Editing a minibinder against a Finegoldia acyltransferase

The target was 1-acyl-sn-glycerol-3-phosphate acyltransferase from Finegoldia.

Target sequence: MFYRFARFLMKIVFTIKYKLDIHGNTRLPETPLVICANHINLWDPILLAIIFDRPIRFMAKKELFENKILGFLLYKFGAFPVDRENVNVKTIKDAIKLVKNNEVLGIFPEGTRVKTVSEENMKTGVAMIASRADADVIPVFIKSDYKFRSTVEVFIREKIAISNFDDVSKDIKNKEITKAIYKNIYKVN

Starting binder sequence: SNEAKKEFYELQSLFKEAFAKGDIEAFFDKADKRNLSSNGKELVAYMREMDSDESASLLDFKEQLIN

Predicted complex (target, then binder):
Amino acid sequence: MFYRFARFLMKIVFTIKYKLDIHGNTRLPETPLVICANHINLWDPILLAIIFDRPIRFMAKKELFENKILGFLLYKFGAFPVDRENVNVKTIKDAIKLVKNNEVLGIFPEGTRVKTVSEENMKTGVAMIASRADADVIPVFIKSDYKFRSTVEVFIREKIAISNFDDVSKDIKNKEITKAIYKNIYKVN
Amino acid sequence: SNEAKKEFYELQSLFKEAFAKGDIEAFFDKADKRNLSSNGKELVAYMREMDSDESASLLDFKEQLIN
């Protein structure tokens, strides 16, 4: 209810501030999902929230909630505040449980905003969550400088079925999932 | 807090050492001997529920959340 109103307002704001150019399918299947995107701007979670047809629950550093506008929006969109001074396993377990309960988790697999493209930026934590939740992954590539009236391009990639990795050895499985996410986000052959 | 971060990095260091040697039981033995916080105890307990590669990914993810 309030989520839909906040999303509608931010959709208007983004359409005024930017030219949104969305490629791919914004309709998410009603299954356990993890959305994985590169992270280039503090507003990336809000951008993703307005383009997809299912609510996305992002894990966000507690400090971001101190930003008056962004923090308010993150809270209203149901983001997971993470206290980086005292990260507990309950936060991670709750994220996995949320996905198992057919909600959508949003994660930035590079862990921080990055200016350069490198496979080394990709951490395996996202793969661990997706695997334990039995969740498919939708890779997303965001391309923008976020300047007023510039184009914000969002490329929604083909879904990566987690079952594709059922036969992969446990000791390399999370690395292989992570490699697939990286290659699909950035379209590296 | 800085104490929580220090505890996490100590556990991560112990895990990396044991993982490199292929002796994850050494990690758990050393972790059991420490006066871990409630969060540290919960982390170790969760790591016992998973294999060593999953534990490595879990620790990497926690490090991402800290940074």

All structures and outcomes here were predicted rather than measured, and real binding may differ.

The first candidate combined E49L and E54Y. Our model suggested that the pair severely hindered recognition of the target. Binder E49 had no stable contact, but E54 had formed a salt bridge with target R132, which tyrosine cannot make. Losing that charge was a plausible cause, although the variant could not be docked reliably and either edit might have contributed. Both were dropped.

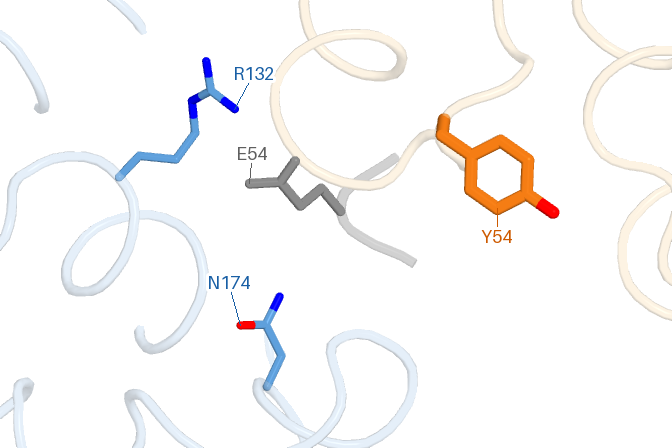
E54Y overlaid on the earlier pose near target R132 and N174, with the old side chain gray, the new one orange and target residues blue. In every panel, a dashed line is a polar contact in that particular model; only those that persist from model to model count as bonds in the text.

Next came N2Q. In silico, its affinity was about on par with the running best, still the starting design. Binder N2, in the first helix, had no lasting contact, and the longer glutamine only grazed target E85, presumably too lightly to matter. Asparagine stayed.

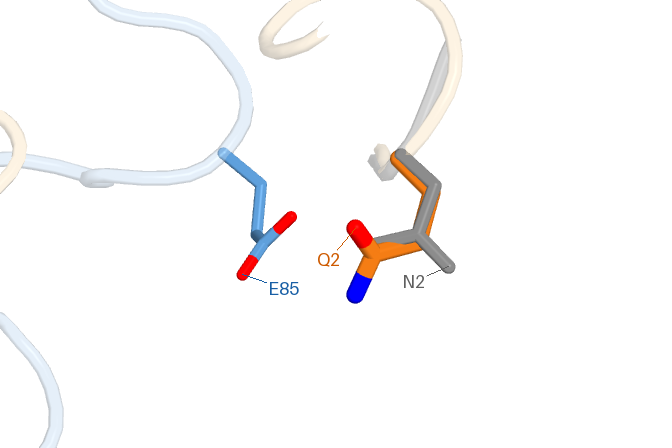
N2Q beside target E85.

N39E and E54K, applied together, yielded a far looser predicted binder. In the binder's third helix, N39 had hydrogen-bonded to target N86 and rested against N88. Glutamate removed its amide donor, while lysine at 54 replaced the partner of target R132 with a like charge. Repulsion seemed likely, but without a trustworthy pose the edits could not be separated. Neither was kept.

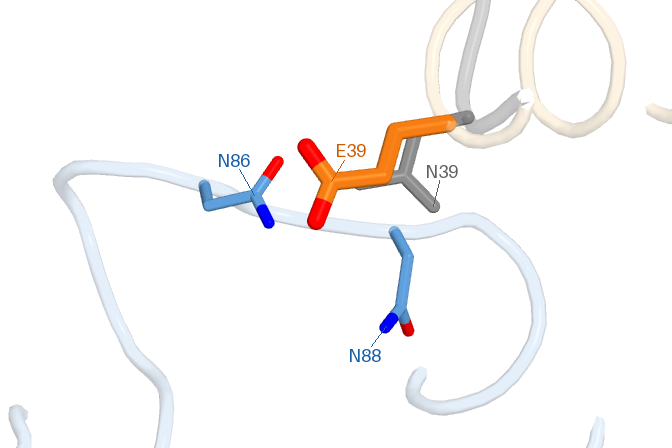
N39E overlaid on the earlier pose near target N86 and N88.

With E54D alone, the running best was predicted to be outperformed. Aspartate, in the binder's fourth helix, kept the salt bridge to target R132, added a hydrogen bond to N174 and lay against M128. The shorter side chain apparently placed the same charge where it could serve both polar partners. Binder D51 also gained a salt bridge to target K170, while binder K5 lost its packing against target E85 and binder N39 its bond to target N86. E54D was carried forward.

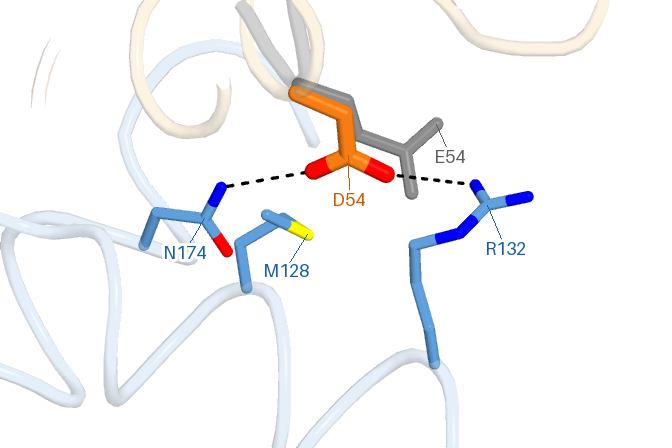
E54D with target M128, R132 and N174.

The following candidate was L43V, which the model suggested hindered recognition. Binder L43 had only brushed target V89, whereas valine sat against it, and binder D53 gained contacts with target K170 and N174. These gains did not explain the decline, though valine's lower helix propensity might have cost something in the third helix. Leucine was retained.

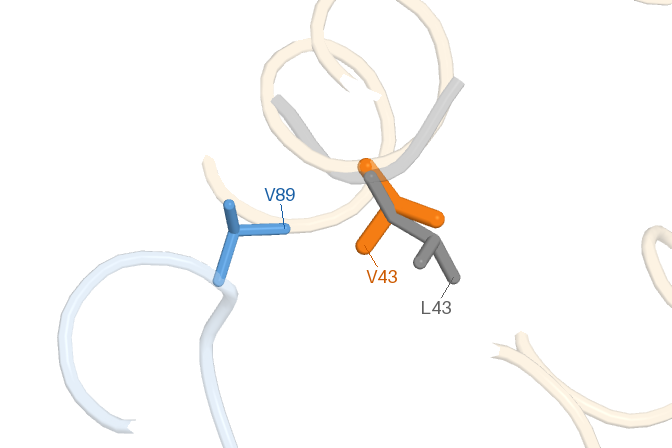
L43V next to target V89.

For L58Y with D60P, computed affinity fell far below the running best, and no dependable pose emerged. Binder L58 had nestled against target I92 and M128, and D60 against target K123. Tyrosine might have crowded the leucine's hydrophobic site, and proline, lacking a backbone NH, might have broken the fourth helix. Both edits were discarded.

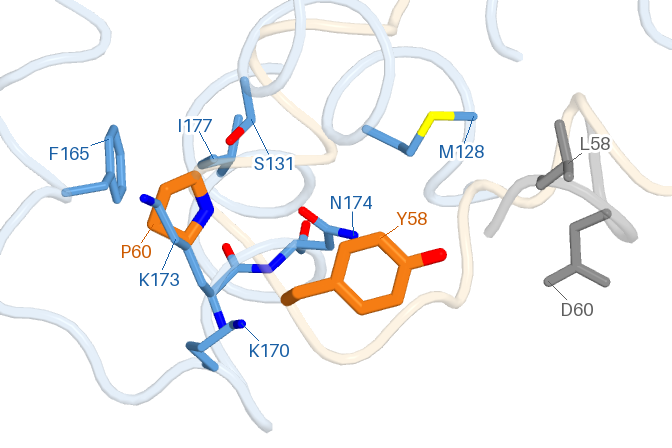
L58Y and D60P overlaid on the earlier pose, with target residues including M128, K170 and N174.

S57V, applied to the running best, gave a much looser predicted binder. The hydroxyl of binder S57 had been available for hydrogen bonds, and the residue had formed them with target T124 and N174 while touching M128. Valine still contacted all of these but lost the bonds, suggesting that nonpolar contact could not replace them. Binder L58 gained target V89, but the contacts of binder D54, F61 and Q64 with target M128, M59 and P109, respectively, disappeared. Serine stayed.

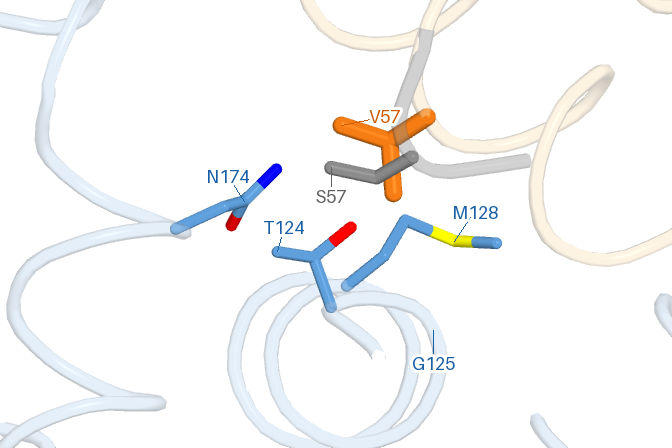
S57V among target T124, G125, M128 and N174.

When L58I and N67D were tried together, the running best was predicted to remain the better binder by a wide margin. Isoleucine still met target I92 and M128. The binder's terminal N67 had made a backbone hydrogen bond to target R84, whereas aspartate only skimmed R84 and its surroundings. The pose shifted, bringing binder E42 and L43 against target V89 but costing binder K62 and L65 their hold on target V87 and breaking the salt bridge to target K170. Either the branched side chain or the added charge could have moved it, and neither was kept.

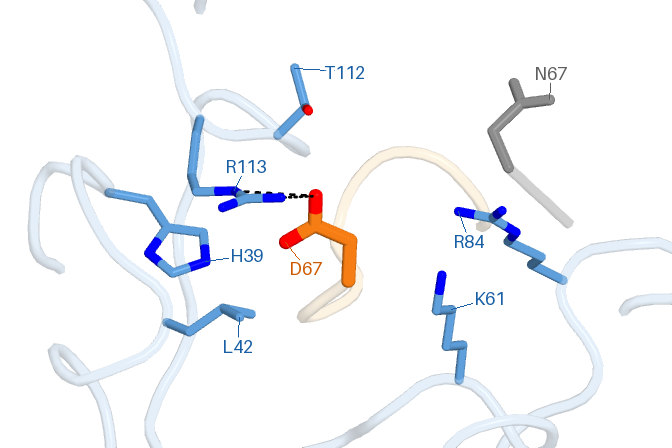
N67D near target K61, R84, T112 and R113, with the old binder overlaid on the new pose.

Then came I66L, which the model suggested had little effect on recognition. Leucine settled against target R84, which isoleucine had scarcely reached, and binder F8 and N39 picked up target V87. However, binder K62 and Q64 lost their hydrogen bonds to the target backbone. The gains and losses may have cancelled, and the edit was not adopted.

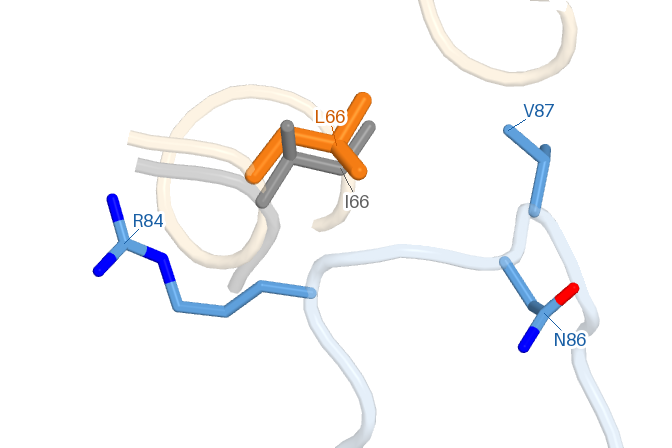
I66L near target R84, N86 and V87.

Y46W was paired with Q64M, and in silico affinity improved over the running best. Binder Y46 had lain against target V89 and K93, and the larger indole extended that contact to I92 and I96 on the same helix. Methionine at 64 gave up glutamine's contact with target K123 and its bond to the P109 backbone, lying against I107 and P109 instead. Binder F61 also reached target I107. Both edits covered more hydrophobic surface, a likely source of the gain, though their shares were unknown. Both were carried forward.

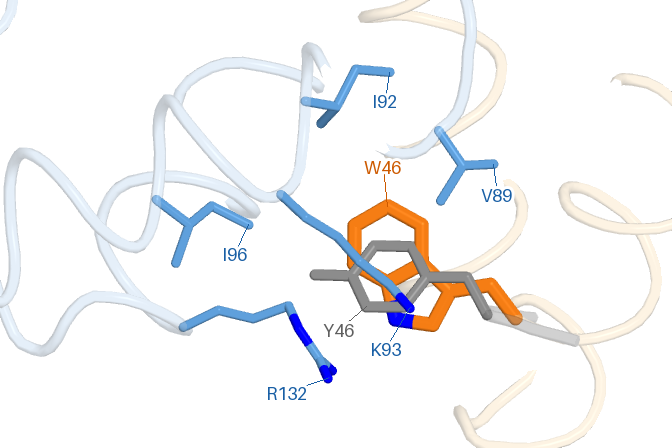
Y46W with target V89, I92, K93, I96 and R132.

E42D, D53E, S55A and I66M, applied together, yielded a tighter predicted binder. Binder positions 42, 53 and 66 still touched target V89, D171 and V87, respectively, and 55 still had no stable partner, so the contacts offered no explanation. Alanine, glutamate and methionine all favor helices more than the residues they replaced, and might have steadied the fourth helix. The whole set entered the running best.

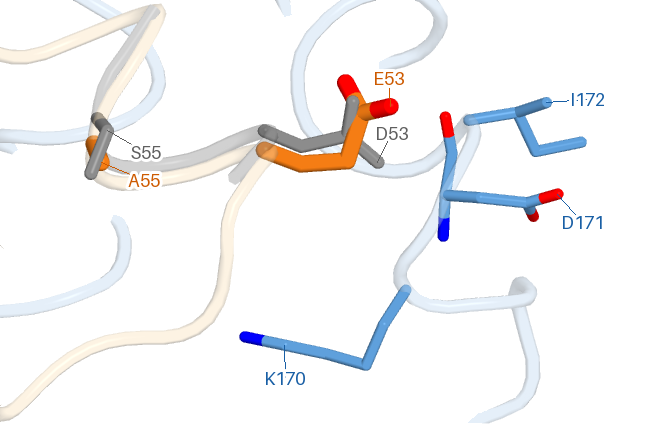
D53E and S55A near target K170, D171 and I172.

Against K5H, L43K, D51E and F61Y together, the running best was predicted to be far the better binder. Binder K5 and D51 had been only marginally engaged, but L43 had touched target V89, and F61 had sat among target M59, I92, I107, G125 and I129. A new charge at 43 or a hydroxyl at 61 could have been costly in such nonpolar surroundings. The model found no convincing pose to settle the matter, and all were dropped.

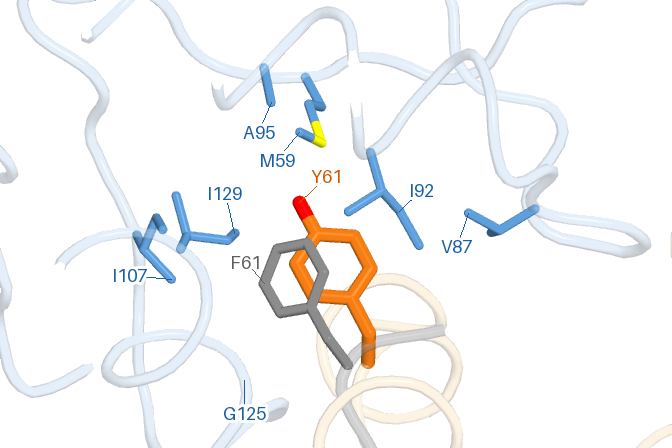
F61Y among target residues including M59, I92, I107 and I129.

Another candidate combined D42Y and F61E. The model suggested that these greatly hindered recognition, and could not place the binder with confidence. Tyrosine added bulk where binder D42 had met target V89, and glutamate put a charge into the hydrophobic pocket that had held binder F61. As with F61Y, an intolerance of polar groups there would fit, but neither edit at 61 was tested alone. The pair was set aside.

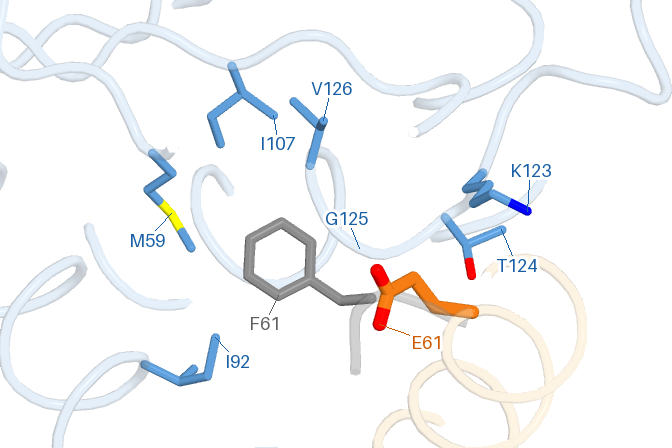
F61E with target residues including M59, I92, I107 and G125.

For K62M, computed affinity was roughly level with the running best. Binder K62 had leaned on target V87 and hydrogen-bonded to its backbone. Methionine lost the bond but spread across target V87, N88, V89 and I92, while binder M64 gained target G111 and binder D42 lost target V89. Wider packing seemed to offset the losses, and lysine stayed.

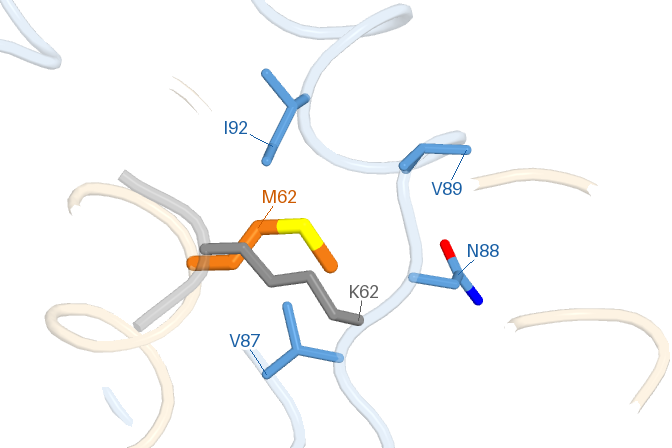
K62M alongside target V87, N88, V89 and I92.

N39Q with D60W yielded a looser predicted binder. Binder N39 had only just reached target N88, whereas glutamine rested on it and hydrogen-bonded to N86. Binder D60 had lain against target K123, but tryptophan made only glancing contact with K123 and T124. Losing an acid beside that lysine might have outweighed the new bond, although the edits were not separated. Neither was kept.

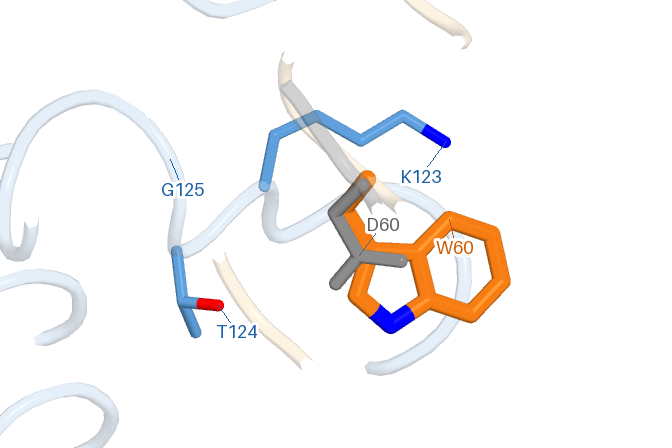
D60W near target K123, T124 and G125.

The best design overall carried E42D, Y46W, D53E, E54D, S55A, Q64M and I66M. It was predicted to bind far better than the start, with a confidently modelled interface.

Final binder sequence: SNEAKKEFYELQSLFKEAFAKGDIEAFFDKADKRNLSSNGKDLVAWMREMDSEDAASLLDFKEMLMN

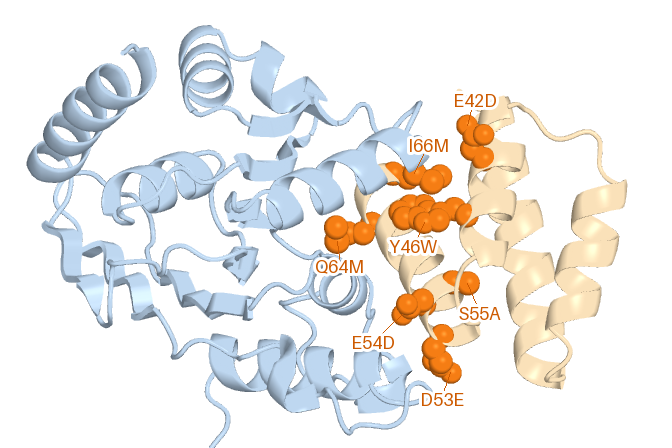
The final complex, with the target pale blue, the binder pale orange and side chains differing from the start as orange spheres.

The predictions favored a hydrophobic face on the binder's fourth helix: L58 against target I92 and M128, F61 in the pocket of target M59, I92, I107 and I129, and L65 against target M59, V82 and V87. Binder W46 and M64, favored as a pair, extended this face toward target I96 and P109, and leucine was preferred to valine at 43. The clearest polar preferences were a short acid at binder 54, for target R132 and N174, and serine at binder 57, for target T124 and N174. Binder positions 2, 62 and 66 tolerated the edits tried. The predictions argued against replacing the hydroxyl at 57 with a nonpolar group and, less certainly because those edits came in combinations, against removing the acid at 54 or 60, adding polarity at 61, replacing L58 or putting proline in the fourth helix.